# Mutating a minibinder against HutD

The starting design is a 65-residue minibinder with two helices and a C-terminal tail, set against HutD from Betaproteobacteria.

Target sequence: MVGRSETLDLQSLPAVAWRNGAGVTRELAVHPREAAADFDWRLSVAEVERDAPFSAFPGIDRCIVLLRGAGMRLHSADGRLDERLDQAHRPFHFSGDDALSATLVDGPCRDFNVMIRRNRWRADVRALQGAVRTEPATAGLLLASLGRWSDGARGLGPLQAWLWRDGMPALDLECTGDAPCALLVQLEPAA

Starting binder: METEEERRRREILAGYQVLSAILFGLTMEAQAIGSPEALRAAQEFQDIQAAVDRAMDLLGPPPNN

Folding the sequences together gives this model.
Amino acid sequence: MVGRSETLDLQSLPAVAWRNGAGVTRELAVHPREAAADFDWRLSVAEVERDAPFSAFPGIDRCIVLLRGAGMRLHSADGRLDERLDQAHRPFHFSGDDALSATLVDGPCRDFNVMIRRNRWRADVRALQGAVRTEPATAGLLLASLGRWSDGARGLGPLQAWLWRDGMPALDLECTGDAPCALLVQLEPAA
Amino acid sequence: METEEERRRREILAGYQVLSAILFGLTMEAQAIGSPEALRAAQEFQDIQAAVDRAMDLLGPPPNN
């Protein structure tokens, strides 16, 4: 059954500085509403301004997607993780259990973050680049990164999102613009 | 007007930012050396960073990304 959506404008959300001062995060959504460290899932956009550590989030599985900028290298002190995230709109999944270091490739960058409580929820994260019909989901978010997107009834411009907390319907999406891209996150309780 | 508690929290945060920057630099330099012992040292520096962050979690400032 179709639930009600919320429209979010990233640029209208408060920018919250990280404790280390190396960037800011704008929270798009958290579940349950207003949850703190005990969230089940959290969707956000970060501006990474300089090289700095990323916090650990024990028990959380993460996905990060570069939206703007040259990207970063994400690496662990022991060398077990060492990934260069320099391709826009390409999801990268990793565990939040250990702190990582981020070193910027060339100047500040912006990334989209999906954080999921392991074994309580599951997320599917896709980049959409053309007209598509999506499947329904328990919850989800569509974030327009590039171009304009439409479900046939309403439009979604860059850095705007639709959020469904209680029933995301199937969507028939269309887009316009040069190289359009939207990020689709679909969330389900874990079995 | 800033309360005494707000002032103390601000000073703790400022101290944390200096300490975290130093620990990050030590971690990066040790990783650049890259020997097994240096990588062990980098891990120890990162463990100290994690302990400092656990202390900061008790005070409520937002975590890093």
């Amino acid at each position: 059954m179709v639930g009600r959506s919320e429209t979010l404008d990233l640029q209208s959300l408060p920018a919250v500085a990280w404790r280390n001062g190396a960037g800011v995060t704008r929270e798009l959504a958290v579940h349950p509403r207003e949850a703190a460290a005990d969230f089940d899932w959290r969707l956000s956009v970060a501006e990474v301004e300089r090289d700095a550590p990323f916090s650990a989030f024990p028990g959380i599985d993460r996905c990060i997607v570069l939206l703007r900028g040259a990207g970063m290298r994400l690496h662990s002190a022991d060398g077990r993780l060492d990934e260069r995230l320099d391709q826009a709109h390409r999801p990268f999944h990793f565990s939040g259990d250990d702190a990582l270091s981020a070193t910027l490739v060339d100047g500040p960058c912006r990334d989209f973050n999906v954080m999921i409580r392991r074994n309580r929820w599951r997320a599917d994260v896709r980049a959409l680049q053309g007209a598509v019909r999506t499947e329904p989901a328990t919850a989800g978010l569509l974030l327009a990164s590039l171009g304009r997107w439409s479900d046939g009834a309403r439009g979604l411009g860059p850095l705007q999102a639709w959020l469904w907390r209680d029933g995301m319907p199937a969507l028939d999406l269309e887009c316009t613009g040069d190289a359009p891209c939207a990020l689709l996150v679909q969330l389900e309780p874990a079995a | 007007m800033e309360t005494e508690e707000e002032r103390r929290r601000r000073e703790i945060l400022a101290g944390y930012q200096v300490l975290s920057a130093i620990l990050f630099g030590l971690t990066m330099e040790a990783q650049a050396i890259g020997s097994p012992e240096a990588l062990r040292a980098a891990q120890e520096f990162q463990d100290i960073q994690a302990a400092v962050d656990r202390a900061m979690d008790l005070l409520g400032p937002p975590p890093n990304n």

Both helices and the tail gather around the target's R19 loop. Helix 1 continues past target P53 toward H75, while the tail's end lies by target W18 and F54.

Every structure here, like every rise, fall or lack of change, is computed rather than measured. Each mutant is compared with the baseline, the best design so far.

## Q46→M

What does Q46→M do in helix 2? The calculation is essentially indifferent, so glutamine stays. Methionine still rests against target A77 and A99 but gives up the hydrogen bond to A99's backbone, while binder N64 gains one to target R19's backbone. The lost bond seems dispensable.

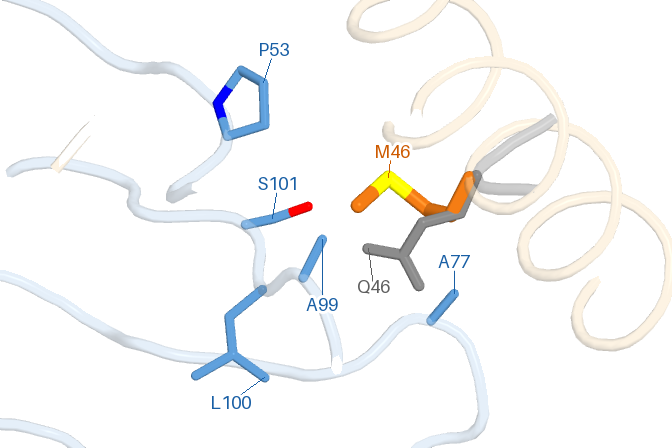
Q46→M near target A77, A99 and S101, with the old side chain gray, the new one orange and target residues blue. Dashes in these pictures mark polar contacts in a single prediction; the description keeps to bonds found in a majority of the models.

## S20→E

How does S20→E fare in helix 1? The mutant is a better predicted binder and becomes the baseline. Serine only grazes target N20 and P53, whereas glutamate lies against both and hydrogen-bonds to N20. Its extra length probably bridges a gap.

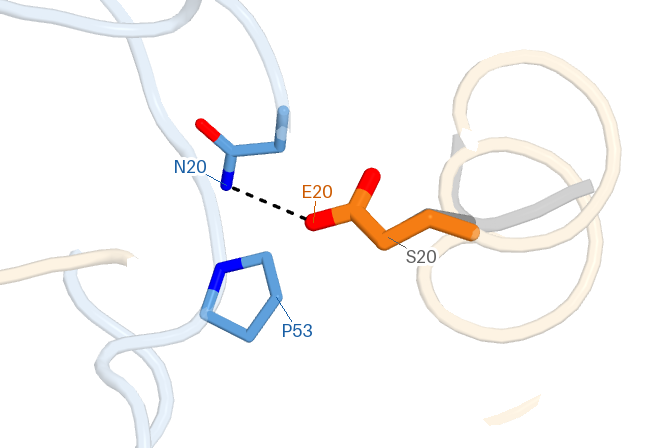
S20→E beside target N20 and P53.

## D53→K

What follows from D53→K in helix 2? The predicted loss is large. Aspartate forms a salt bridge with target R19, and its backbone hydrogen-bonds to the same residue. With lysine, no reliable complex emerges, plausibly because a positive charge replaces the arginine's negative partner.

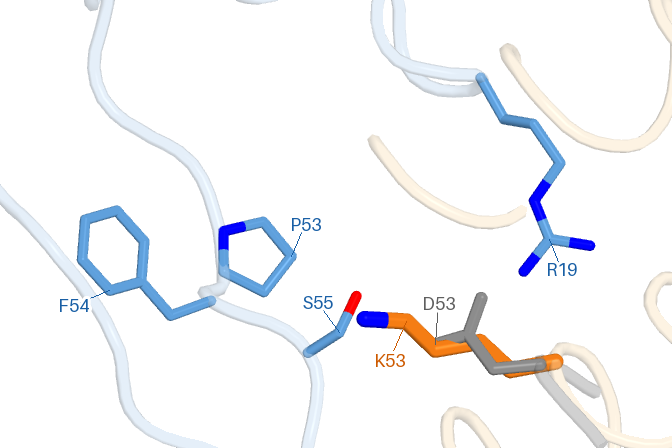
D53→K with target R19, P53, F54 and S55.

## Y16→L

And Y16→L, in helix 1? It scores far below the baseline. Tyrosine lies against target R19 and N20, and the leucine mutant cannot be placed with confidence. A flat aromatic ring may support these side chains in a way that a shorter, branched group cannot.

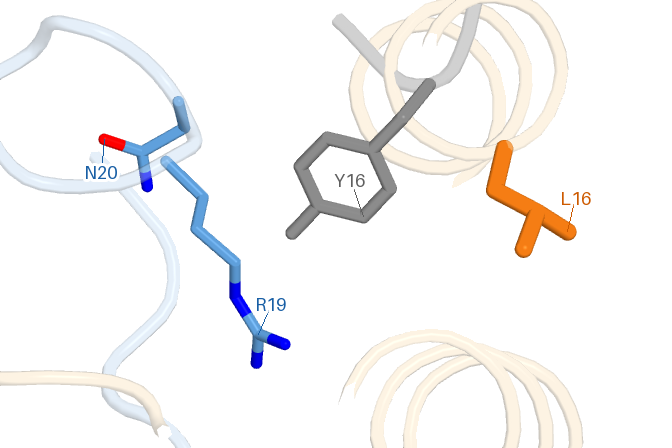
Y16→L beside target R19 and N20.

## Q17→E

What happens next door with Q17→E? The calculation disfavors it. Glutamate keeps glutamine's contact with target N20 but loses the hydrogen bond to the backbone of target R19. An amide can donate to a backbone carbonyl and a carboxylate cannot, which may account for the loss.

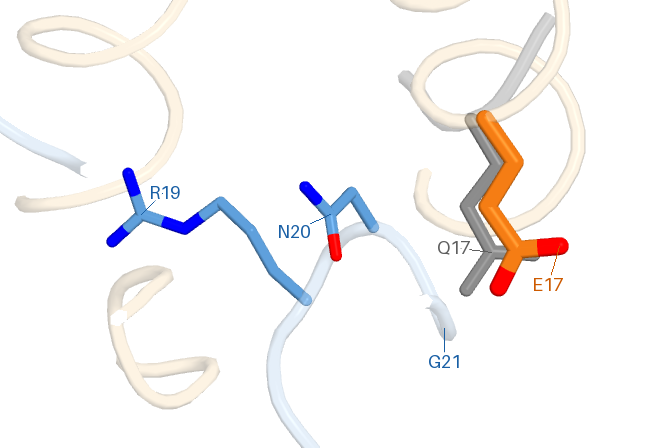
Q17→E near target R19, N20 and G21.

## N65→Q

How does N65→Q affect the tail's tip? The result is a poorer predicted binder. Both residues touch target W18 and F54, but glutamine trades hydrogen bonds with target S55 and D111 for bonds with R62 and N113, and also reaches A46. Binder D53 and P62 lose backbone bonds to target R19, and binder N64 leaves W18, suggesting that the longer side chain displaces the tail.

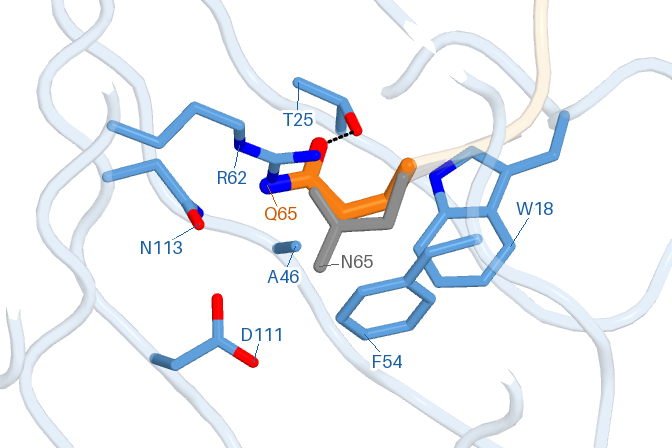
N65→Q among target W18, A46, F54, R62, D111 and N113.

## P63→V

What about P63→V, also in the tail? This is a predicted loss. Proline sits against target F57, whereas valine instead makes a backbone hydrogen bond with target R19. Binder D53 and P61 lose their backbone bonds to R19, and binder P62 leaves target V16. Proline's rigidity may keep the tail in register.

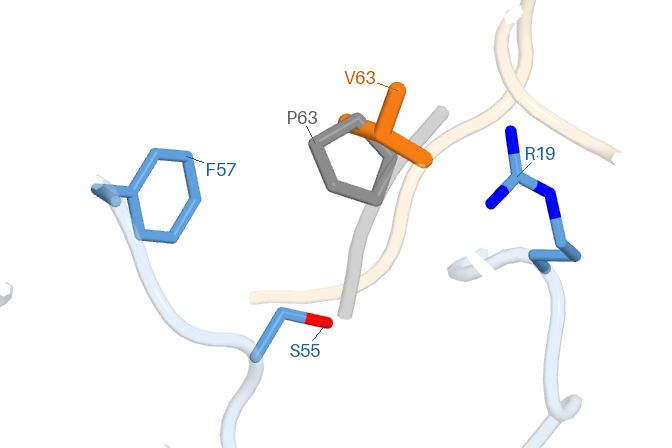
P63→V with target R19, S55 and F57.

## Q17→H

Where does Q17→H land? It scores below the baseline. Histidine preserves both the bond to target R19's backbone and the contact with target N20, yet binder L13 loses touch with R19, and binder D53 and P62 lose backbone bonds to it. Taken with Q17→E, this suggests that the position needs glutamine's shape as well as a donor.

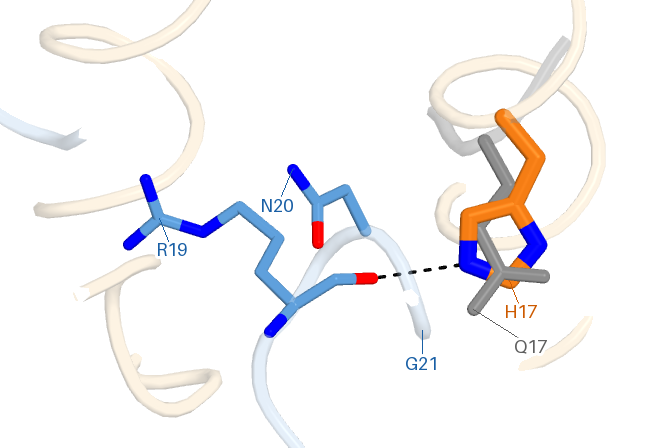
Q17→H near target R19, N20 and G21.

## L39→R

What comes of L39→R in helix 2? The prediction hardly moves, and leucine is kept. Either side chain merely brushes target A77, so the position is probably too peripheral for the added charge to matter.

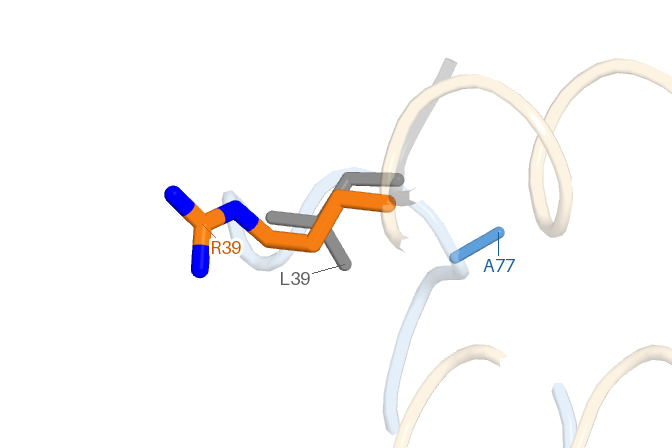
L39→R near target A77.

## D53→Y

How does the calculation treat D53→Y? The mutant is a far poorer predicted binder, with no dependable placement on the target. Tyrosine, like lysine, is larger than aspartate and cannot form its salt bridge with target R19. Since a neutral replacement also fares badly, charge repulsion is unlikely to be the whole explanation.

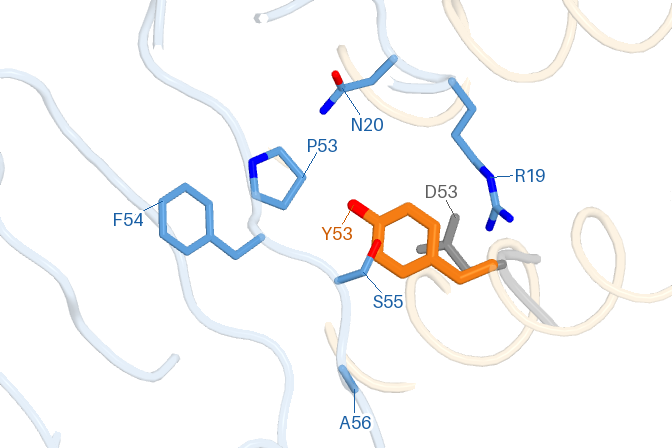
D53→Y laid onto the baseline's pose, with target R19, N20 and P53 through A56.

## N65→I

What does N65→I bring to the tail? It is disfavored by the calculation. Isoleucine still touches target W18 and F54, but the hydrogen bonds to target S55 and D111 disappear. Binder P63 now meets target R19, while binder P61 and P62 lose backbone bonds to it and P62 leaves target V16. Both replacements for N65 suggest that a short polar side chain seats the tail best.

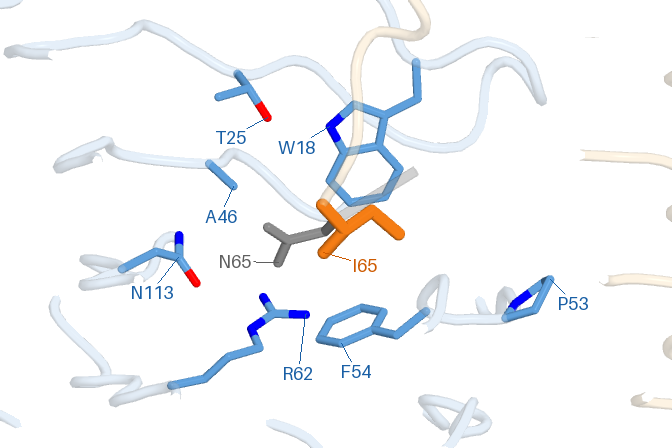
N65→I among target W18, A46, F54, R62 and N113.

## N64→F

And one residue earlier, N64→F? This mutant scores below the baseline. Asparagine nestles against target W18, N20 and F54, hydrogen-bonding to N20 and, through its backbone, to S55. Phenylalanine touches only target F57, and binder P62 loses its hold on target V16 and R19. The ring seems ill suited to a spot that takes a small amide.

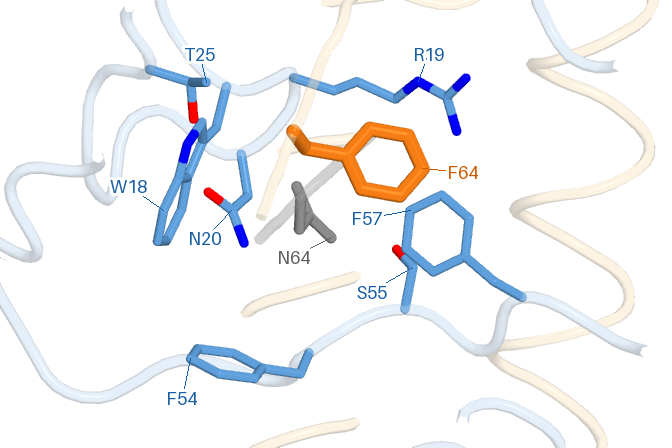
N64→F with target W18, R19, N20, F54, S55 and F57.

## F24→N

What is the effect of F24→N in helix 1? A large predicted loss follows. Phenylalanine covers target D51, A52, P53 and S101, while the asparagine mutant has no trustworthy docked structure. A small polar group presumably cannot replace the ring's broad nonpolar contact.

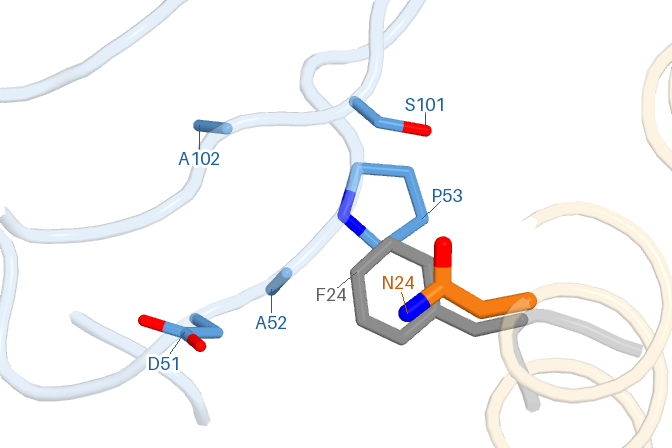
F24→N beside target D51, A52, P53 and S101.

## Y16→W

How does Y16→W compare in helix 1? It is a poorer predicted binder. Tryptophan keeps tyrosine's contacts with target R19 and N20, and the tail gains contacts with target A46, P53 and N113. However, binder D53 loses its salt bridge to R19, and both it and binder P62 lose backbone bonds there. With the leucine result, this points to a need for a ring of tyrosine's size.

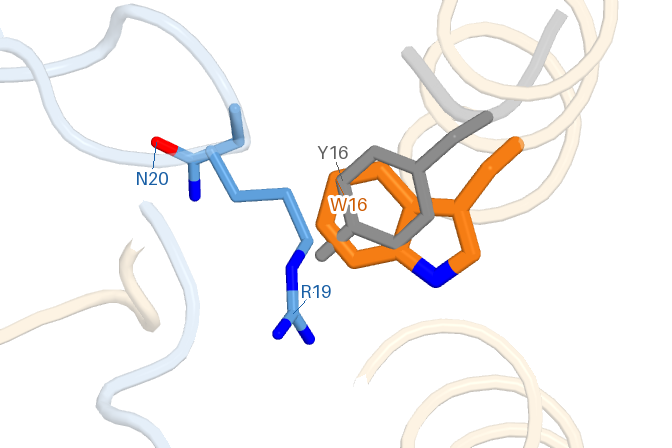
Y16→W beside target R19 and N20.

## P61→F

What does P61→F do in the tail? The calculation favors it, and it joins E20 in the baseline. Proline and phenylalanine make the same backbone hydrogen bond to target R19, so the contacts do not explain the gain.

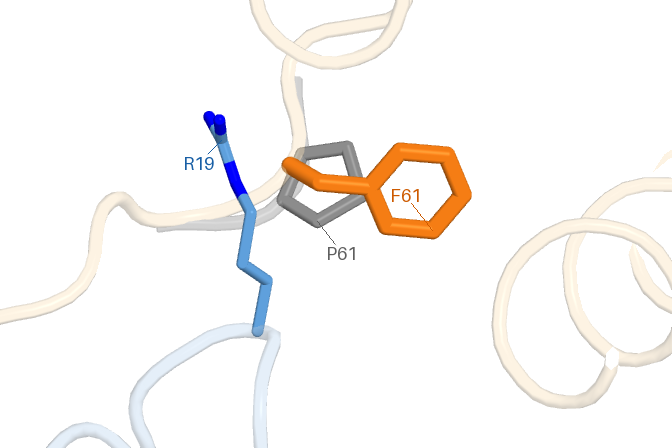
P61→F near target R19.

## Q46→H

Back in helix 2, what about Q46→H? It gives a predicted gain and is carried forward. In the current baseline, glutamine touches only target A77, while histidine reaches A99 too. Methionine touched both without benefit in the starting design, so the ring's particular fit, or the changed background, may be what counts.

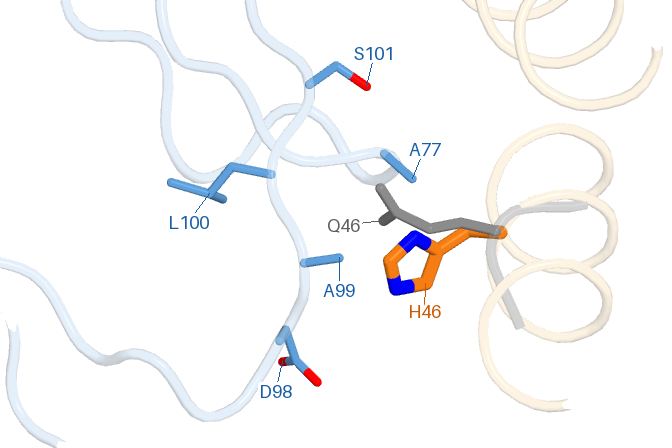
Q46→H near target A77, D98, A99 and S101.

## Q31→E

How does Q31→E play out in helix 1? It scores below the baseline, so glutamine remains. Hydrogen bonds to the backbone of target S76 and A77 give way to a bond with target H75. As at binder position 17, losing the amide donor is a likely cause.

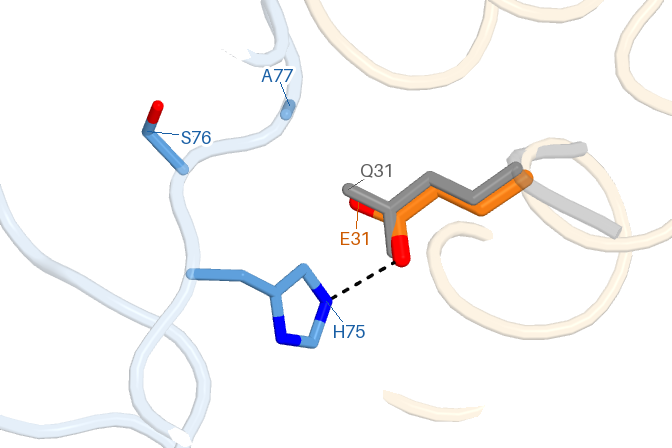
Q31→E beside target H75, S76 and A77.

## What HutD asks of a binder

The best design combines S20→E, P61→F and Q46→H. It is a far better predicted binder than the start, with a confidently modelled interface.

Final binder: METEEERRRREILAGYQVLEAILFGLTMEAQAIGSPEALRAAQEFHDIQAAVDRAMDLLGFPPNN

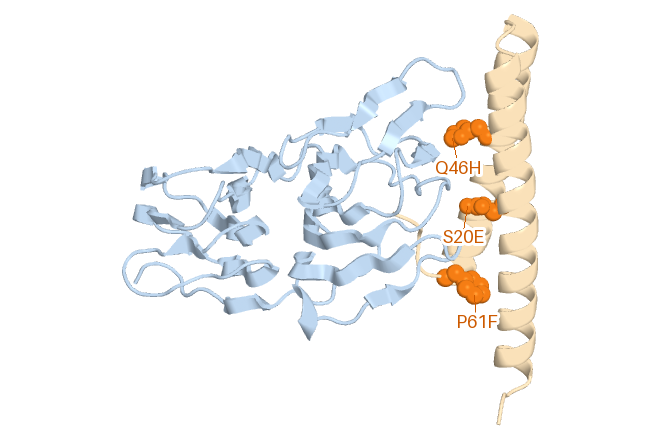
The final complex, with the target pale blue, the binder pale orange and side chains that differ from the start as orange spheres.

The predictions favor a binder that surrounds target R19 and N20, with a short acid at 53, tyrosine at 16, glutamine at 17 and a far-reaching hydrogen-bond partner, glutamate, at 20. Binder L13, M56 and D57 also meet R19 but are untested. Farther along, the calculation favors an aromatic ring at binder position 24 over target P53, an amide at 31 for the backbone of target S76 and A77, and histidine at 46 against target A77 and A99.

In the binder's tail, the predictions favor phenylalanine at 61, proline at 63 and asparagines at 64 and 65. The changes to avoid most are removing the acid at 53 or the rings at 16 and 24. Acids in place of the glutamines at 17 and 31 are also disfavored, as are larger residues at 16, 17, 64 and 65, which can keep or add contacts while disturbing the modelled hold on target R19.